Side chain changes in a minibinder against a DUF3347 protein

The target is a DUF3347 domain-containing protein from Bacteroidota: MKKLFLSLLFSAASITAFAQKSDAQIEKLYQNYIAIKNALTQDDVAKTSAAAKVFLQSASAVDFKILSEDNVNKLRKDAGAITEAKNIATQRNYFFNLSDNMAAIANHFKVSSTPVYVQYCPMAKGQWLSNEKEIKNPYYGNSMLTCGSVKAEIKK

The starting binder, and first lead, is a 90-residue minibinder: NDDEDKEQDLQYEKELREARNKEEQIEILQRMYKFYSRSLVRIIREMKEAREEGASEEIQQELRSDHEEDVLSLYFISKRIAELRRELAQ

Structure prediction before any mutation:
Amino acid sequence: MKKLFLSLLFSAASITAFAQKSDAQIEKLYQNYIAIKNALTQDDVAKTSAAAKVFLQSASAVDFKILSEDNVNKLRKDAGAITEAKNIATQRNYFFNLSDNMAAIANHFKVSSTPVYVQYCPMAKGQWLSNEKEIKNPYYGNSMLTCGSVKAEIKK
Amino acid sequence: NDDEDKEQDLQYEKELREARNKEEQIEILQRMYKFYSRSLVRIIREMKEAREEGASEEIQQELRSDHEEDVLSLYFISKRIAELRRELAQ
């Protein structure tokens, strides 16, 4: 007789435990990732380093209950290397893995109030995330700015 | 010394970025076109062989994806060459 009441309370708590909202820390992390991507499309070493430093700070601030220490350390390793690099080629080399990790985060969390596009260039064999469908390639920059296509759209 | 895990995939980007002028960029892009053209010929042969040998659908799908990537690469290279040629004609 009282089991239905307890079942409803248990079910309601379970539903709310699975209902996730975007965290402001994750949204800030994504915005700072996009700043790195945009600086790379401009072939700008200094702007890329500055954006990567801001990203590094935001990654270090993410609560471990949101992202595991291991996941945060992967982001910090790549962003730290991008920050310290002295040329665009080295920055782009670390951006591959940073983009893969950010794509995984975007598939798990809501990182933006607008759609997130996973874009890909077959000649770079690399992906990145974008707020826009328009292709601006961060691996080739001005050399082949429009090389790529939208591979997926993430709606959370 | 460089991080040996990360450098080989962007060699053409380096050449294009370091080119002195648009004519050199076109020459590099023409080499890229030859590379992807040879890759496309090989993939087409591999797709035929996979069908004839009854390879799994997973293997055949991977080859179709590789084929599509080569076709897209040739398209982007051709587009970039045309852009550079138009700029030189101005």

The site spans a helical patch of the target (Ile88, Arg92, Phe96), the stretch from Tyr120 to Lys125, and loop residues from Tyr139 to Gly148. Binder helices 1 and 3 supply most of the contacts. All structures and binding effects here are computed, not measured, and may be mistaken.

Problem: How does Asp3Leu + Leu10Tyr + Arg17Asn + Tyr36Val affect predicted affinity?

Solution: Predicted affinity decreases sharply. In the current lead, Leu10, Arg17 and Tyr36 rest against target Phe96, Ile88 and Met123, respectively, while Asp3 has no lasting partner. The mutant cannot be placed reliably, and no single mutation can be blamed.

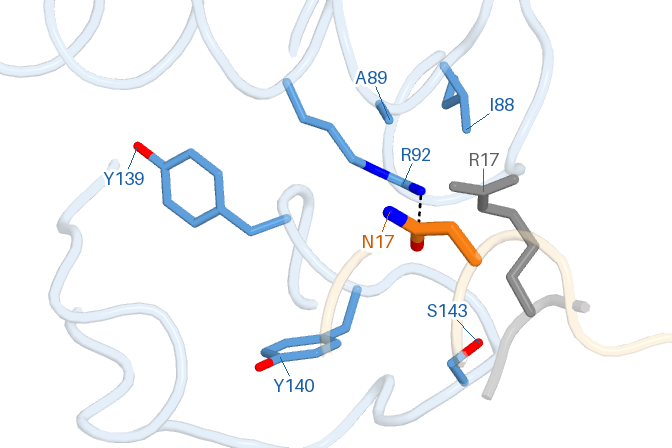
Arg17Asn near target Ile88 and Arg92, with the old side chain gray, the new one orange and target residues blue. Only one of the repeated predictions is pictured each time, with dashes for its possible hydrogen bonds; some don't hold up in repeat predictions, and the text doesn't count them.

Problem: Is Glu7Leu + Arg17Lys + Leu72Val + Phe76Leu predicted to favour binding?

Solution: No, it is predicted to be very unfavourable. Binder Phe76, on helix 3, normally covers target Cys147 and Gly148, and Leu72 grazes target Pro122. Smaller side chains might cover less, but the mutant's placement is uncertain, and the helix 1 mutations could equally be responsible.

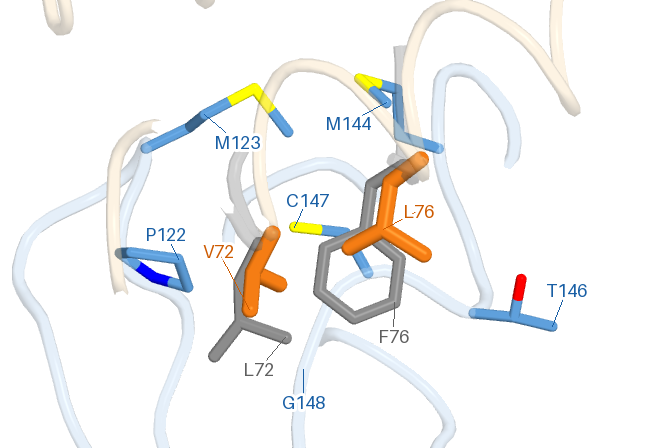
Phe76Leu + Leu72Val, overlaid on the lead's pose, near target Pro122, Cys147 and Gly148.

Problem: What happens to modelled binding with Lys6Glu + Glu13Met + Lys48Arg + Glu69Asp?

Solution: It is expected to stay put, so the lead stands. Binder Met13 gives up a salt bridge to target Arg92 and adds target Tyr139. Binder Asp69 keeps the hydrogen bond to target Tyr120 but loses the bridge to Lys125. Other helix 1 contacts lapse, so gains and losses may cancel.

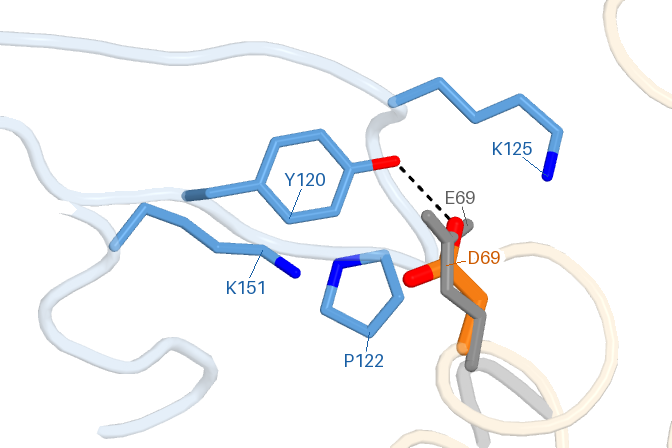
Glu69Asp beside target Tyr120, Pro122 and Lys125.

Problem: What is the effect of Glu69Tyr on predicted affinity?

Solution: Predicted affinity falls steeply. Binder Glu69, on helix 3, hydrogen bonds to target Tyr120 and pairs with Lys125. Tyrosine removes the charge and adds a bulky ring, either of which may explain why no dependable complex emerges.

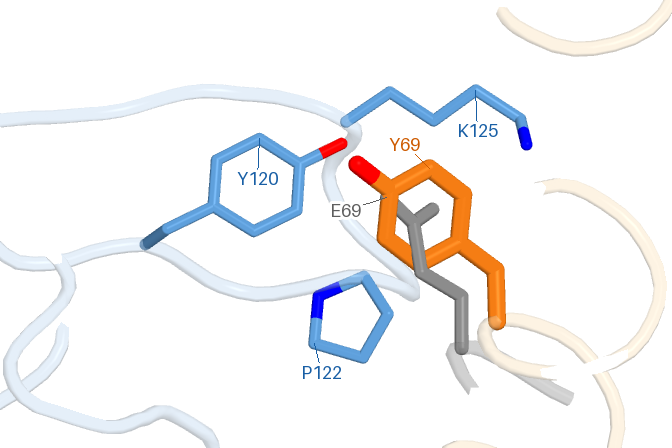
Glu69Tyr beside target Tyr120, Pro122 and Lys125.

Problem: Could you say whether Lys6Asn + Tyr36Trp + Glu69Ile + Arg80Val is a favourable change?

Solution: No, the prediction is strongly unfavourable, with no trustworthy bound structure. Besides its acid at 69, the binder loses Arg80, which hydrogen bonds to the backbone of target Ser143 and lies against Met144. Valine's side chain cannot make that bond, though the individual costs are unknown.

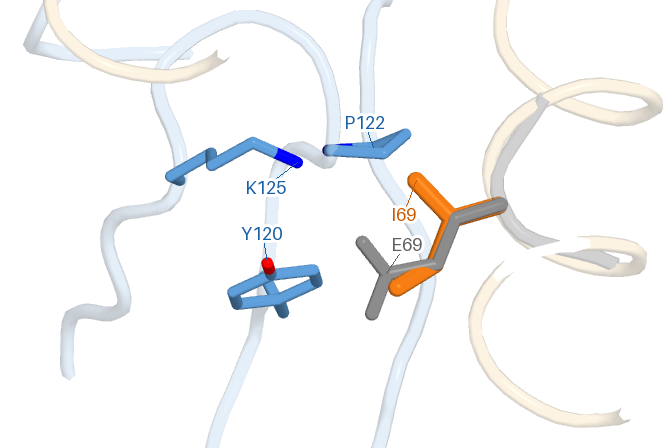
Glu69Ile, overlaid on the lead's pose, near target Tyr120 and Lys125.

Problem: What happens to modelled binding in the Arg17Lys mutant?

Solution: It is expected to drop a long way. Binder Arg17, on helix 1, touches target Ile88 close to the positive Arg92. Lysine keeps that repulsion and perhaps loses the compensating packing, but the mutant's position is too uncertain to tell.

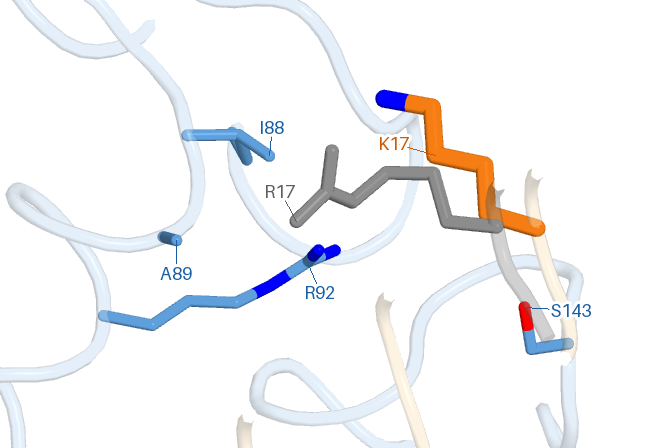
Arg17Lys near target Ile88, Ala89 and Arg92.

Problem: How does Ser73Met affect predicted affinity?

Solution: Predicted affinity decreases greatly. Binder Ser73, on helix 3, sits against target Met123. The mutant finds no convincing fit, which suggests there is little room for a longer side chain.

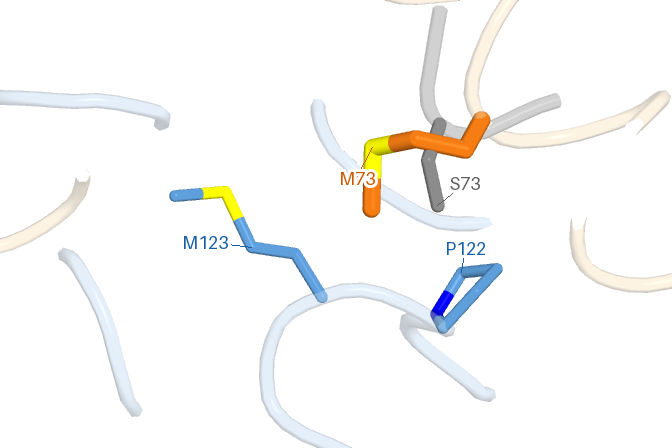
Ser73Met beside target Pro122 and Met123.

Problem: Is Glu13Asp predicted to favour binding?

Solution: No, it is computed to be highly unfavourable. Binder Glu13 reaches from helix 1 to target Arg92 and Tyr140. Aspartate keeps the charge but is one carbon shorter, and it yields no reliable complex, so reach may matter more than charge.

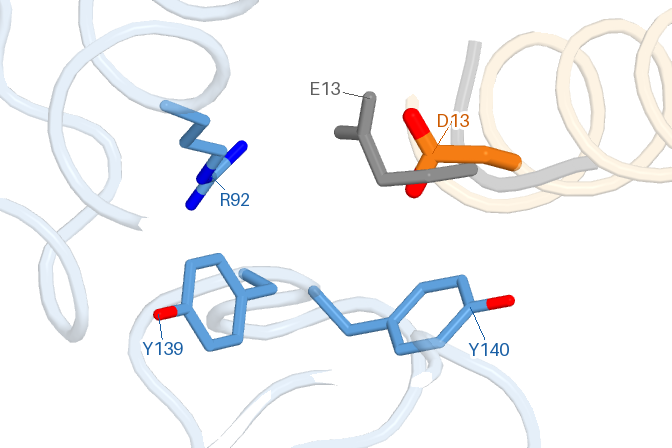
Glu13Asp near target Arg92, Tyr139 and Tyr140.

Problem: What happens to modelled binding with Lys6Ile + Tyr12Asn + Glu69Phe + Ser73Asp?

Solution: It is expected to plunge, and the bound arrangement is unresolved. Binder Phe69 cannot reproduce the polar bonds to target Tyr120 and Lys125, while Asp73 would put a charge against target Met123. Both are plausible causes, but neither is isolated.

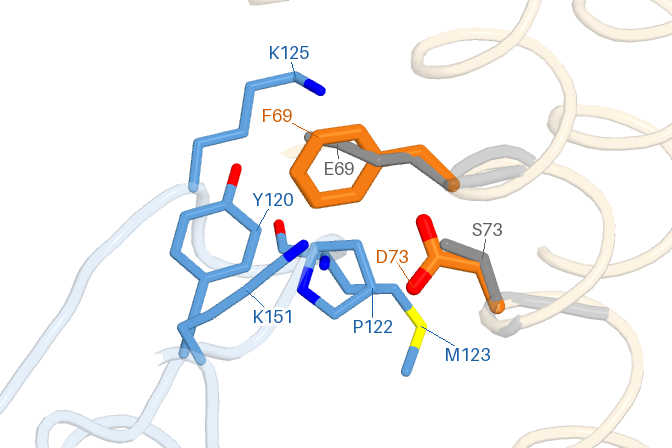
Glu69Phe + Ser73Asp, overlaid on the lead's pose, near target Tyr120, Met123 and Lys125.

Problem: What is the effect of Leu10Pro on predicted affinity?

Solution: Predicted affinity decreases. Binder Leu10 leans on the ring of target Phe96, whereas proline holds no lasting contact. Proline also lacks a backbone amide hydrogen and may disturb helix 1.

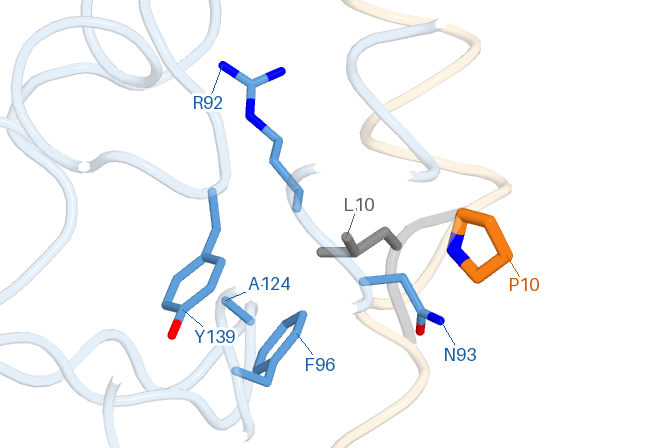
Leu10Pro near target Asn93 and Phe96.

Problem: Could you say whether Ser73Trp is a favourable change?

Solution: No, the prediction is far worse, with no credible placement. Like methionine, tryptophan probably overfills the space that the binder's serine occupies beside target Met123.

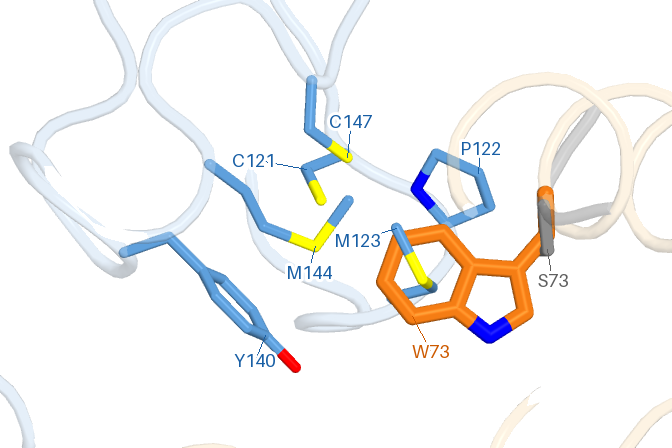
Ser73Trp, overlaid on the lead's pose, near target Pro122, Met123 and Met144.

Problem: What happens to modelled binding with Lys6Glu + Leu10Lys + Glu13Met + Glu69Asp?

Solution: It is expected to stay about level, and the starting design remains the current lead. Binder Lys10 leaves target Phe96 and only brushes Asn93. Binder Met13 and Asp69 lack the old salt bridges, but the methionine lies against target Tyr139 and Tyr140, possibly offsetting the losses.

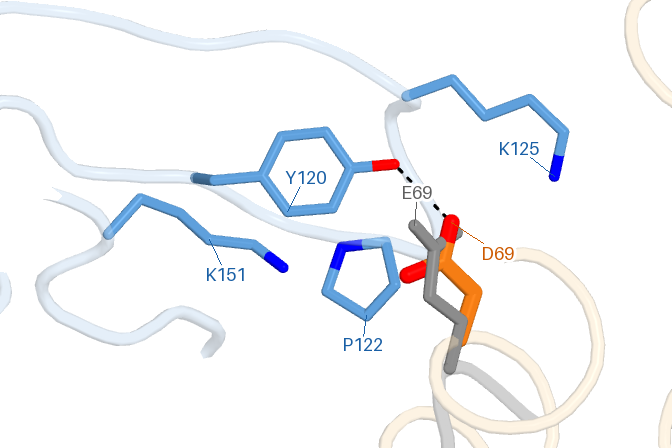
Glu69Asp near target Tyr120, Pro122 and Lys125.

Problem: How does Asp3Glu affect predicted affinity?

Solution: Predicted affinity decreases. Neither acid engages the target steadily from the start of helix 1, and binder Asp5 gains a contact with target Lys125. The contacts do not explain this result.

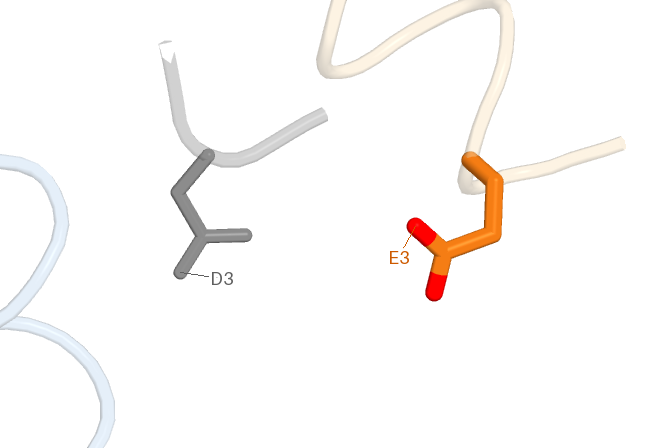
Asp3Glu, with the old binder overlaid on the new pose and no target residue close enough to draw.

Problem: Is Glu13Met predicted to favour binding?

Solution: Yes, it is predicted to be favourable, and this mutant becomes the current lead. Binder Met13 loses the bridge to target Arg92 but nestles against Ala124 and Tyr139 as well as Tyr140. A flexible, nonpolar chain seems to suit these rings better than an acid. Elsewhere, binder Asp9 pairs with target Lys125, and binder Arg17 leaves target Ile88.

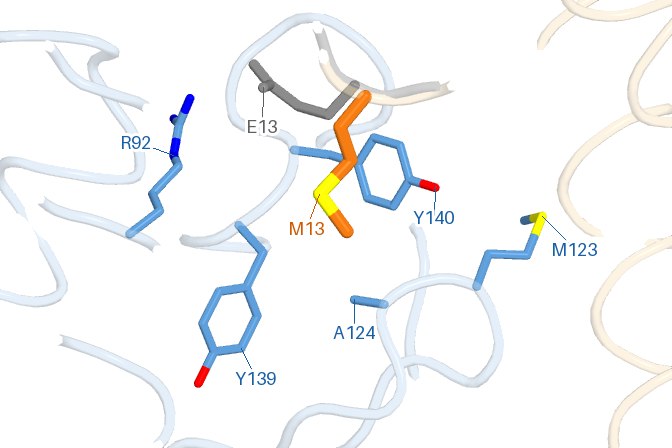
Glu13Met among target Arg92, Ala124, Tyr139 and Tyr140.

Problem: What happens to modelled binding when Leu10Ala is added to the current lead?

Solution: It is expected to go down. Binder Leu10's contact with target Phe96 disappears, and alanine finds no replacement. Since alanine suits helices, the lost side chain bulk is a likelier cause than a distorted backbone.

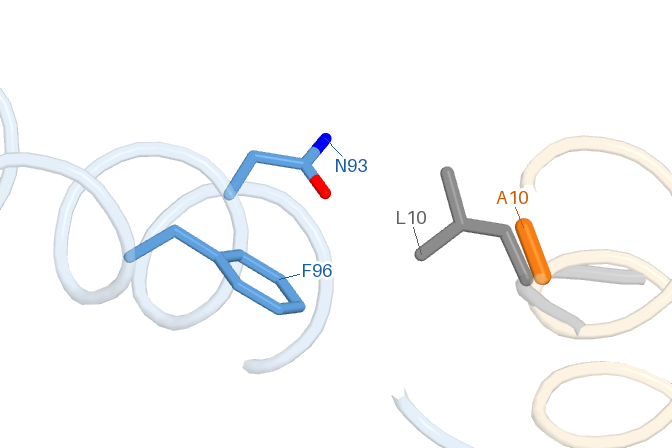
Leu10Ala near target Asn93 and Phe96.

Problem: What is the effect of Asp9Arg on predicted affinity?

Solution: Predicted affinity decreases. Binder Arg9 still touches target Lys125 but trades the salt bridge for a hydrogen bond to the backbone of target Met123. Binder Glu69 takes up the bridge, among other gains, while Lys6 and Leu10 leave target Phe96 and Met13 leaves target Ala124. In this setting the losses apparently weigh more.

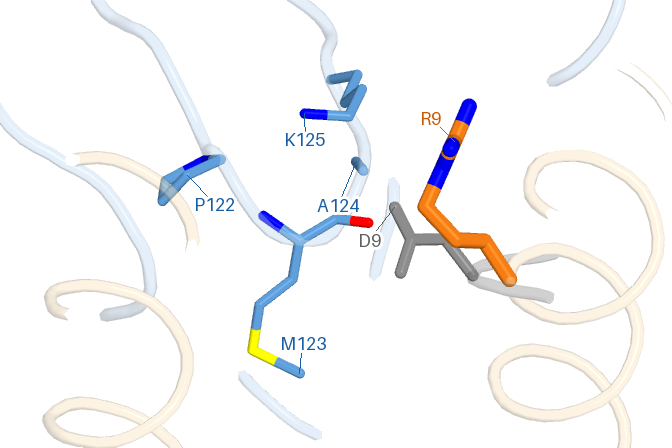
Asp9Arg beside target Met123, Ala124 and Lys125.

Problem: Could you say whether Asp9Arg + Arg17Ala + Tyr36Phe + Glu69Asp is a favourable change?

Solution: Yes, the prediction is favourable, and all four join Met13 in the current lead. Binder Ala17 removes a positive charge beside target Arg92, and Phe36, on helix 2, stays against target Met123. Binder Asp69 keeps the bond to target Tyr120 and pairs with Lys125, while binder Met13 extends to target Arg92 and Phe96. Reduced repulsion may help, but no one mutation can take the credit, and Asp9Arg alone is predicted to hurt.

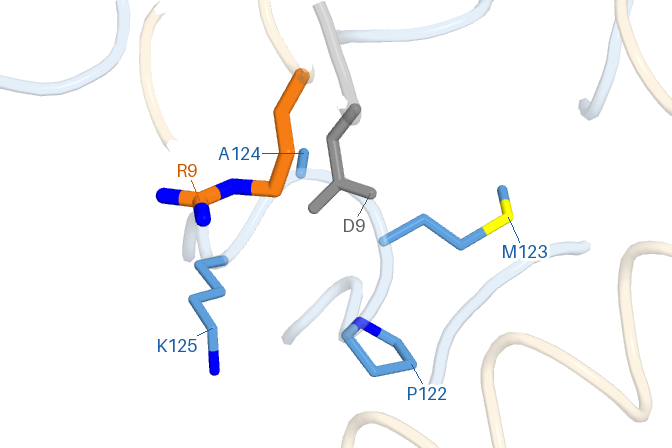
Asp9Arg near target Pro122, Met123 and Lys125.

Problem: What happens to modelled binding with Glu7Arg + Leu10Lys + Phe36Tyr + Val71Ile?

Solution: It is expected to stay put, so these mutations are not kept. Binder Lys10 lies against target Asn93 and Phe96, its long stem perhaps standing in for leucine. Binder Tyr36 adds a hydrogen bond to the backbone of target Met123, while binder positions 7 and 71 stay off the interface.

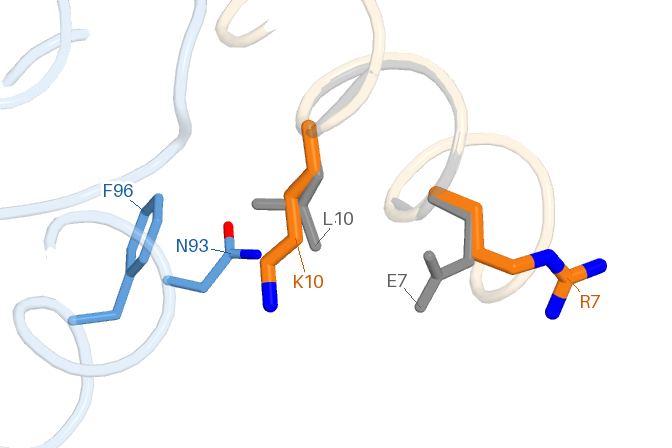
Leu10Lys + Glu7Arg with target Asn93 and Phe96.

The best design, predicted to be far better than the start, carries Asp9Arg + Glu13Met + Arg17Ala + Tyr36Phe + Glu69Asp: NDDEDKEQRLQYMKELAEARNKEEQIEILQRMYKFFSRSLVRIIREMKEAREEGASEEIQQELRSDHEDDVLSLYFISKRIAELRRELAQ

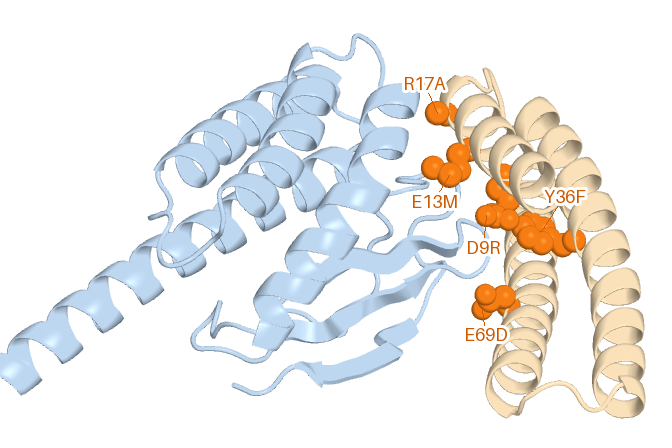
The whole final complex, with the target pale blue, the binder pale orange and side chains that differ from the start as orange spheres.

On binder helix 1, the predictions favour methionine at 13, against target Tyr139 and Tyr140, and a sizeable side chain at 10, near target Phe96. Leucine serves there, and lysine is tolerated in combinations. Ala17, Arg9, Phe36 and Asp69 are supported as a group, with the ring at 36 resting on target Met123.

On binder helix 3, they favour an acid at 69 for target Tyr120 and Lys125, and a small serine at 73 beside target Met123. Binder Phe76 and Arg80 cover the target loop from Ser143 to Gly148 and seem worth keeping, though neither is varied alone. The predictions argue against bulk at binder position 73, an aromatic or nonpolar residue at 69, and proline or alanine at 10. They also disfavour the mild-looking Glu13Asp, Arg17Lys and Asp3Glu, so preserving charge does not make a mutation safe.